# Side-chain swaps in an Fv against the molybdopterin synthase sulfur carrier subunit

The target is the molybdopterin synthase sulfur carrier subunit from Puniceicoccus: MNTVTILYFGLLKEEAGVTEETISTELTTVSALYHNRATEHEISFPENSLKFARNEVFCDQHERINHGDTVAFMPPMAGG

The starting Fv, numbered sequentially along each chain: VH: QVQLQQSGPELEKPGASVKISCKASGYTFTDYDMNWVKQSHGKSLEWIGLIDPEYIMKSYNQKFRGKATLTVDKSSSTAYMDLLSLTSEDSAVYFCARQVKETGALDYWGSGTPVTVSS VL: DIELTQSPAIMSASPGEKVTMTCSASSSDISIHWYQQKSGTSPKRWIYDNSKLFSGVPGRFSGSGSGNSYSLTISSVEAEDDATYYCQQIRNDIGTFGSGTKVEIK

Modelled complex:
């Protein structure tokens, strides 16, 4: 069991209805964590459209999560 | 007009730390990522990392993890890079460069901050 | 990380000659950007998205390429083109520079 803090940015914050939450989980990857939270909050963005970060450093969806980590979900950026 | 004003030259001893600043003007600071680039004398450009000032998120070249730390101060539109545990191999000119988020191109560059690590 | 290999490292040319330099990438179908750096100065934006010139770049410059191979061409070099040219990319927030091609104008 790991305690993880999750930050929601932009439209993800709107869909989730929260800016930040802390959960206890046995999930081990950013991808698994995102799917779990997207199901819980009914978030409509597919995983491959988002940016992720762990402890303020950008990462891909395969990044492993550890106890005490902060994981950020960021929506797609508007293109020019 | 877009300008990136870097702090002046640094002379330091081995083992010290240095903080280099890059003050941005002429655009909305949070709309662009800020990159940092190293160039040792007579050598090629080496990418250090970037910071997204909107979300305060960073990405680092693995070679510079533990060496460089990137931060921003949104209120002053200033990006910072800390270099830790200096050695003579850290002697170089360090550039900040603004990144267009859509393309990844580095469209404006600072004038560079020389760092010299003595004896 | 995507590796960028530039060649040649150094080339000489006389005014009026056509020069071409290459940037080879370890992954296909990336966006390559090019920078010009004159001795003792900061790099300058030159070409973006493989082929698009930034404003103010002379029309004798062109960029091309796809897949794993990208090129910068100067159709007729001038003395002011004496510089080092670097290719660069950023994918998944990880950037890479090539080692540069130094163009010496005789």
């Amino acid at each position: 069991m790991n305690t993880v803090t999750i930050l929601y940015f932009g439209l993800l914050k709107e869909e989730a209805g929260v800016t930040e939450e802390t959960i206890s989980t046995e999930l081990t990857t950013v991808s698994a964590l995102y799917h779990n939270r997207a199901t819980e909050h009914e978030i409509s963005f597919p995983e491959n459209s988002l940016k992720f970060a762990r402890n303020e450093v950008f990462c891909d969806q395969h990044e492993r999560i550890n106890h005490g980590d902060t994981v950020a979900f960021m929506p797609p950026m508007a293109g020019g | 007009q877009v300008q990136l004003q870097q702090s002046g030259p640094e002379l330091e001893k081995p083992g010290a730390s240095v903080k280099i600043s890059c003050k941005a003007s002429g655009y909305t600071f949070t709309d662009y990522d800020m990159n940092w680039v190293k160039q040792s004398h007579g050598k090629s450009l080496e990418w250090i990392g970037l910071i997204d000032p909107e979300y305060i998120m960073k990405s680092y070249n693995q070679k510079f993890r533990g060496k460089a730390t990137l931060t921003v101060d949104k209120s002053s539109s200033t990006a910072y890079m800390d270099l830790l545990s200096l050695t003579s191999e850290d002697s170089a000119v360090y550039f900040c460069a603004r990144q267009v988020k859509e393309t990844g191109a580095l469209d404006y560059w600072g004038s560079g901050t020389p760092v010299t690590v003595s004896s | 990380d995507i590796e960028l290999t530039q060649s040649p490292a150094i080339m000489s040319a006389s005014p009026g000659e056509k020069v071409t330099m290459t940037c080879s990438a370890s992954s296909s179908d990336i966006s390559i950007h090019w920078y010009q750096q004159k001795s003792g100065t900061s790099p300058k934006r030159w070409i973006y998205d493989n082929s698009k010139l930034f404003s103010g770049v002379p029309g004798r410059f062109s960029g091309s390429g796809s897949g794993n191979s990208y090129s910068l061409t100067i159709s007729s070099v001038e003395a002011e083109d004496d510089a080092t040219y670097y290719c660069q990319q950023i994918r998944n927030d990880i950037g890479t520079f090539g080692s540069g091609t130094k163009v010496e104008i005789k």

Every structure here is predicted, and every binding outcome is inferred from those models rather than measured.

## VH S59E

VH S59, which only grazes target F58, becomes glutamate. After this swap, the binder is predicted to hold the target far more loosely than the starting design does. No reliable pose emerges, so the cause is uncertain, though a longer, charged side chain may fit poorly here.

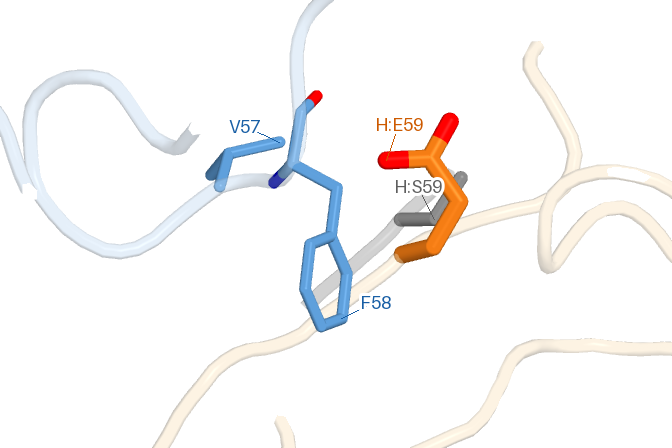
VH S59E near target V57 and F58, with the old side chain gray, the new one orange and target residues blue. Only one of the repeated predictions is pictured each time, with dashes for its possible hydrogen bonds; the discussion ignores those that don't recur across predictions.

## VL D93E

VL D93 forms a salt bridge with target K51 and rests against target F58. With glutamate here, predicted binding improves, and this variant becomes the parent. E93 keeps both contacts and also packs against K51, probably thanks to its extra methylene, while VH E102 lets go of target G79.

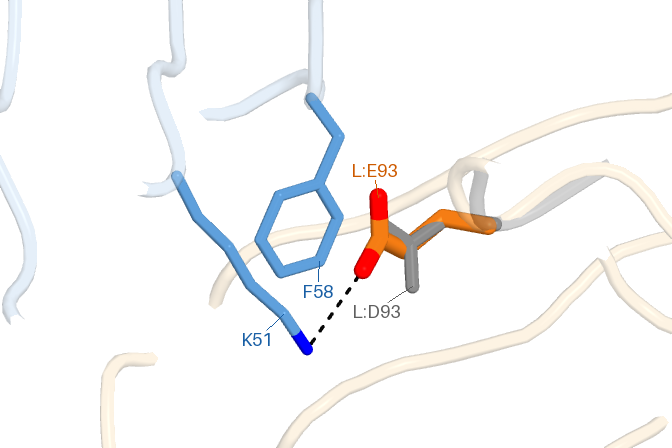
VL D93E with target K51 and F58.

## VH E102K + VL E93G

In the parent, VH E102 lies against target M77, and VL E93 engages target K51 and F58. Computed affinity following these swaps turns out much lower, with no dependable pose. Glycine cannot make the salt bridge, a plausible cause, but this variant does not separate the two swaps.

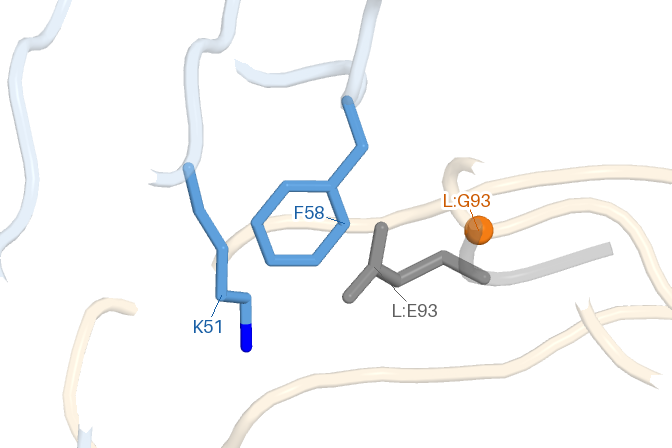
VL E93G with target K51 and F58.

## VH Y55N + VH K58A

VH Y55 covers target F9 and M74, while VH K58 makes backbone hydrogen bonds with target E56 and F58 and a salt bridge to E56. The predicted consequence of replacing both is much worse binding. The complex cannot be placed with confidence; losing the ring, the charge or both could be responsible.

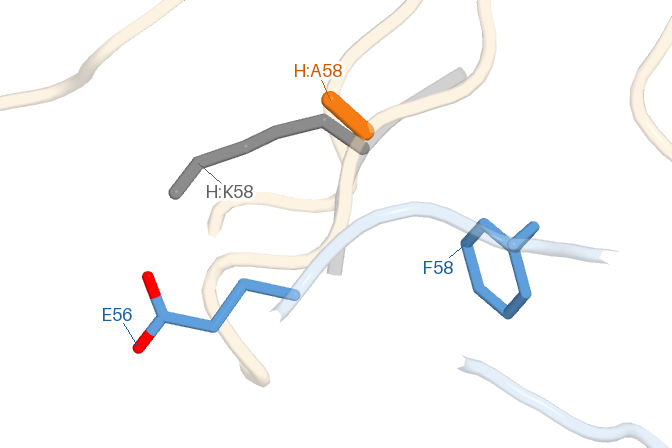
VH K58A with target E56 and F58.

## VH D33N + VH I56G

VH D33 has no stable target contact, and VH I56 only brushes target E56. Under these swaps, modelled binding is better, and both carry forward. N33 grazes target M77, G56 still brushes E56, and VH V100 now meets target G80. These small changes do not clearly explain the gain.

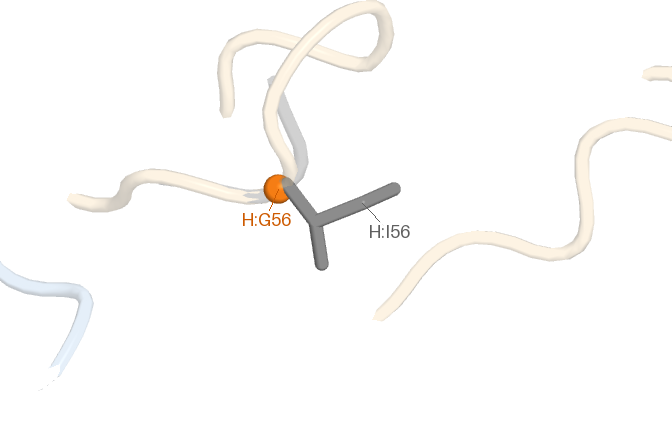
VH I56G, with no target residue close enough to draw.

## VH D52Y + VH M57L

VH D52 sits against target F58, and VH M57 nestles among target F9, A53, E56, F58 and M74. After both swaps, the binder is expected to hold on about as tightly as the parent, which stays. Leucine keeps all of methionine's partners, suggesting that another aliphatic side chain can serve. Y52 adds target M77, while VH V100 loses target G80.

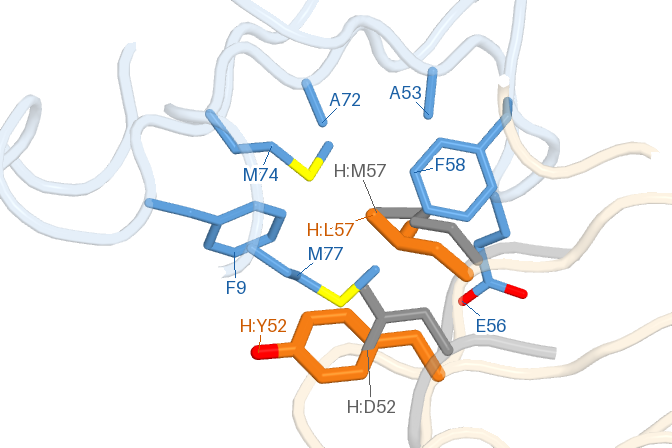
VH D52Y + VH M57L among target F9, A53, E56, F58, M74 and M77.

## VH D52E + VH G56V

VH D52, against target F58, is lengthened, and VH G56, just touching target E56, gains a side chain. With this pair, predicted binding improves, giving a new parent. E52 reaches target M77 as well as F58, V56 remains peripheral, and VH V100 and K101 release target G80 and M77, respectively. Glutamate's reach or a stiffer loop with valine could each contribute.

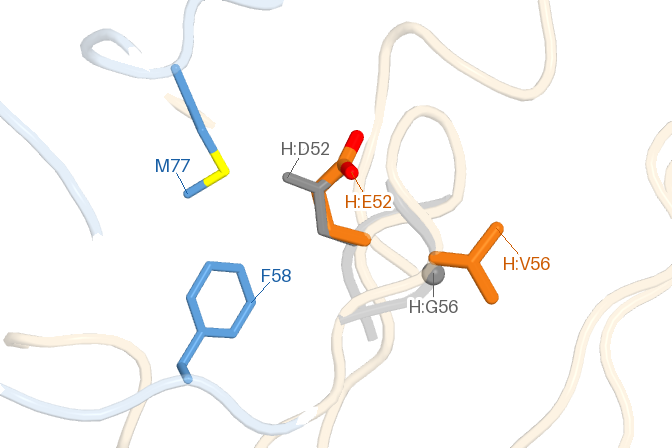
VH D52E + VH G56V with target F58 and M77.

## VH K58R

VH K58 pairs its backbone with target E56 and F58 and its charge with E56. Computed affinity following the swap to arginine turns out higher, and R58 is kept. The contacts are the same, so they do not explain the gain; perhaps the broad guanidinium group meets the carboxylate with better geometry.

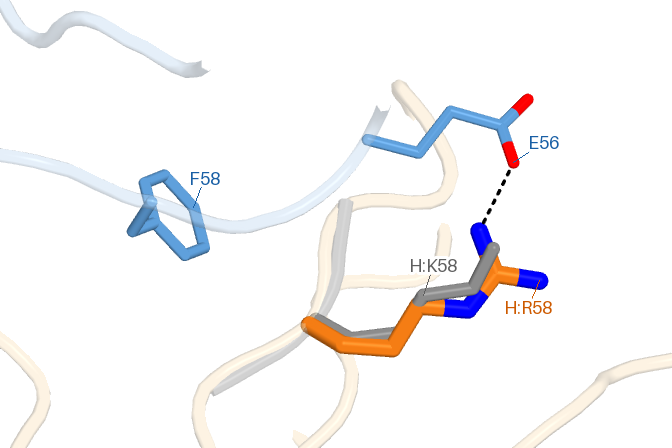
VH K58R with target E56 and F58.

## VH T103I

VH T103 makes no lasting contact with the target. As for the effect of isoleucine here, predicted binding holds. I103 also finds no steady partner, which probably accounts for the result, and the parent keeps threonine.

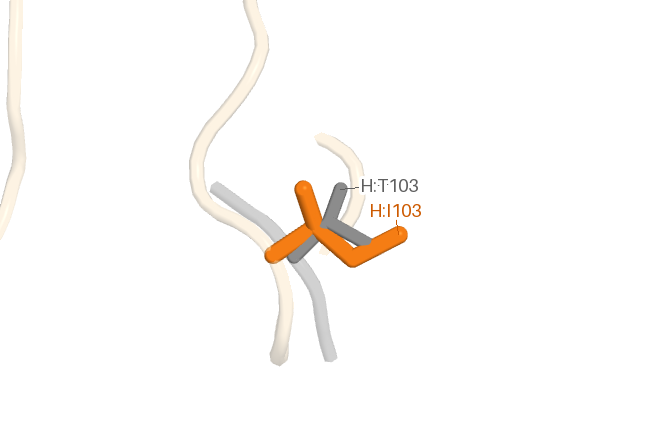
VH T103I, with no target residue close enough to draw.

## VH Y55I

VH Y55 now spans target F9, M74 and M77. Under the swap to isoleucine, modelled binding is worse. I55 retains only F9, and VH M57 loses target M74 too. A shorter, branched side chain apparently cannot cover this hydrophobic patch as the ring does.

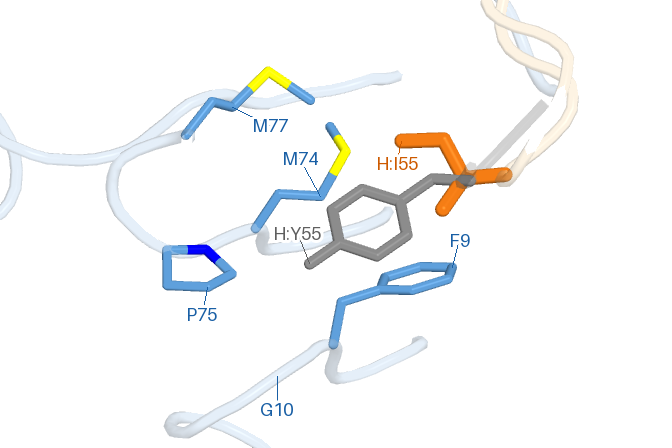
VH Y55I with target F9, G10, M74, P75 and M77.

## VH R58Y + VH S59K

VH R58 supplies the backbone pairing and the salt bridge to target E56, while VH S59 skims target F58. After these swaps, the binder is predicted to grip far more loosely than the parent. Yet Y58 keeps the backbone bonds and lies against target E56 and V57, K59 hydrogen-bonds to the backbone of target F58, and both K59 and VH L50 pack against that residue. The lost salt bridge, a poorly accommodated lysine or both may outweigh these additions.

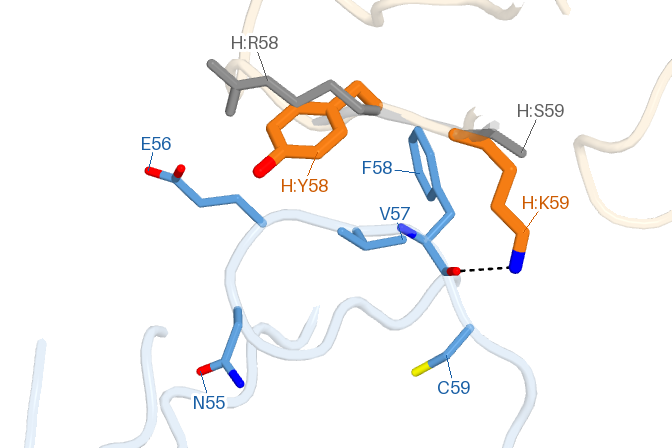
VH R58Y + VH S59K along target N55 to C59.

## VH Y32W + VL N92R

VH Y32 rests on target G80, and VL N92 lightly touches target K51. With both replaced, computed binding holds steady, and neither swap is kept. W32 still meets G80, as VH V100 now does, and R92 has no stable partner. Extra bulk seems to offer little at the target's glycine tail.

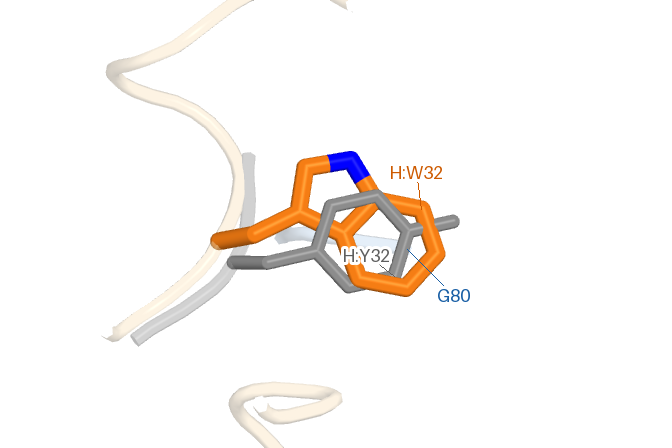
VH Y32W with target G80.

## VH Y55F + VL N92Y

VH Y55, over target F9, M74 and M77, loses its hydroxyl, and VL N92, grazing target K51, becomes tyrosine. Predicted affinity comes out lower. F55 keeps those partners and adds target P75, while Y92 makes no steady contact. The hydroxyl may matter, but the packing does not explain the loss, and the VL swap could be responsible.

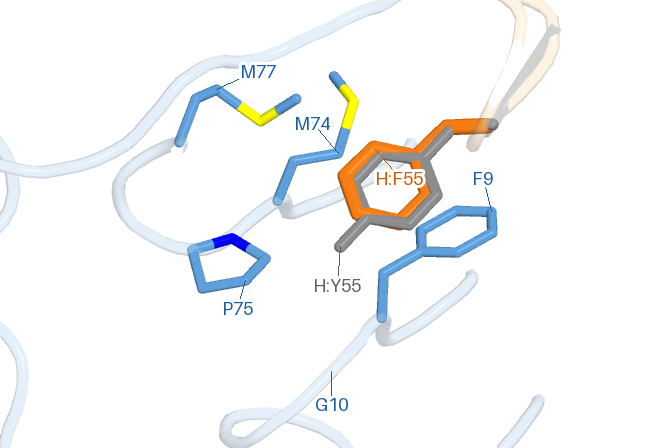
VH Y55F with target F9, G10, M74, P75 and M77.

## VH R58S + VH V100I

VH R58 bonds to target E56 and F58, whereas VH V100 scarcely reaches target G80. The modelled consequence of swapping both is that binding worsens. S58 preserves the backbone pairing but trades the salt bridge for a hydrogen bond to the E56 backbone, and I100 settles against G80. The missing charge is the likelier cause, though it is not isolated.

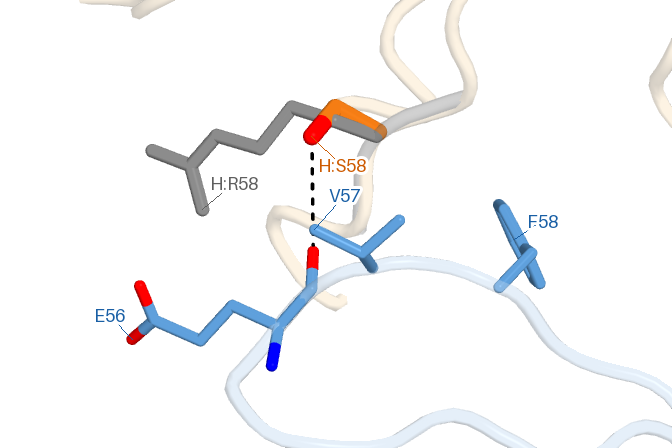
VH R58S with target E56, V57 and F58.

## VH L106F

VH L106 has no persistent target contact. Under the swap to phenylalanine, predicted binding is essentially unaffected, and the parent stands. The ring gains no contact either, presumably because it lies outside the binding surface.

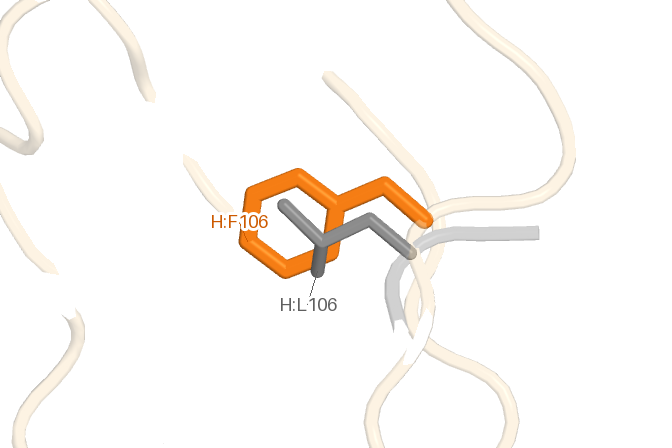
VH L106F, with no target residue close enough to draw.

## VH E102K

In this parent, VH E102 no longer has a steady partner. After the charge reversal alone, the binder is expected to hold on about as tightly as before, and glutamate stays. K102 merely brushes target G80. This points to VL E93G as the cause of the earlier large loss, although the parent has since changed.

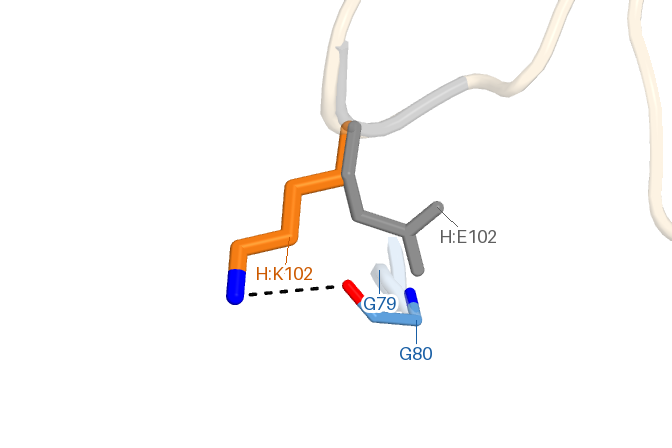
VH E102K with target G79 and G80.

## VH R58K + VH E102Y

VH R58, bonded to target E56 and F58, returns to lysine, and the unengaged VH E102 becomes tyrosine. With this pair, computed binding weakens. K58 keeps the same bonds, and Y102 only skims target A78, G79 and G80. The result fits the earlier preference for arginine, though tyrosine may contribute.

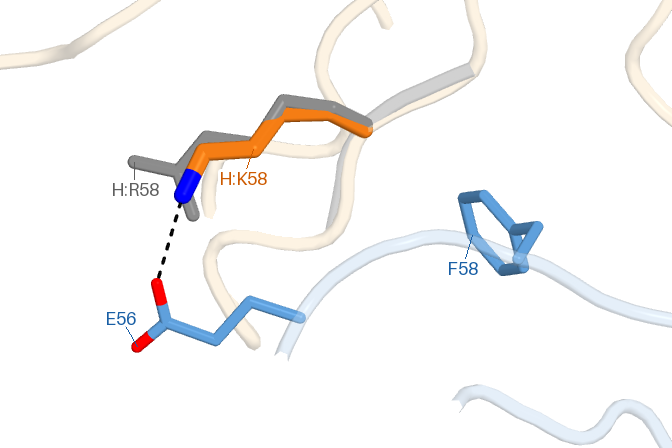
VH R58K with target E56 and F58.

## VH Y55Q

VH Y55, lying across target F9, M74 and M77, becomes glutamine. Predicted affinity turns out lower. Like isoleucine, Q55 retains only F9, suggesting that it takes a broad ring to reach both methionines.

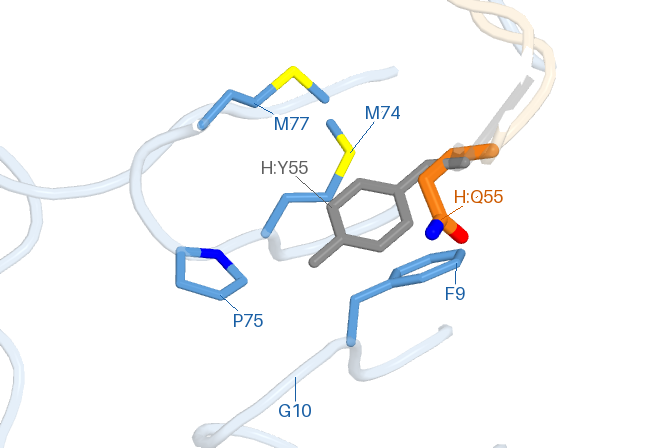
VH Y55Q with target F9, G10, M74, P75 and M77.

## VH D33N + VH D52E + VH I56V + VH K58R + VL D93E

The best design is the parent established by VH K58R, and it is predicted to bind far better than the start: VH: QVQLQQSGPELEKPGASVKISCKASGYTFTDYNMNWVKQSHGKSLEWIGLIEPEYVMRSYNQKFRGKATLTVDKSSSTAYMDLLSLTSEDSAVYFCARQVKETGALDYWGSGTPVTVSS VL: DIELTQSPAIMSASPGEKVTMTCSASSSDISIHWYQQKSGTSPKRWIYDNSKLFSGVPGRFSGSGSGNSYSLTISSVEAEDDATYYCQQIRNEIGTFGSGTKVEIK

Its interface is modelled with confidence and centres on CDR-H2, with VH D31 and Y32 also meeting target G80 through a backbone hydrogen bond and packing, respectively.

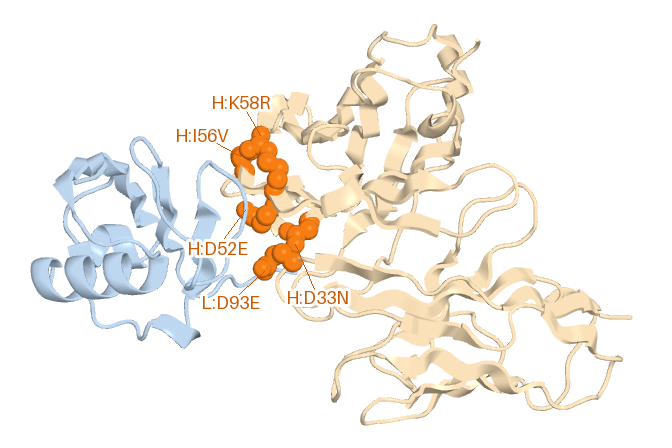
The final complex, with the target pale blue, the binder pale orange and side chains that differ from the start as orange spheres.

## What this target wants

The predictions favor hydrophobic cover over target F9, F58, M74 and M77, flanked by salt bridges. Tyrosine does best of the residues tried at VH 55, and methionine, or possibly leucine, suits VH 57. VH 58 pairs with the target backbone and does best as arginine facing target E56, while VL 93 does best as glutamate facing target K51. Glutamate at VH 52 spans target F58 and M77, though its benefit is never separated from the swap at VH 56.

The models argue against removing the ring at VH 55 and, less directly, the charges at VH 58 and VL 93. Long, charged side chains at VH 59 also look unfavorable. The single swaps at VH 102, 103 and 106 change little, and added contacts alone do not ensure better predicted binding.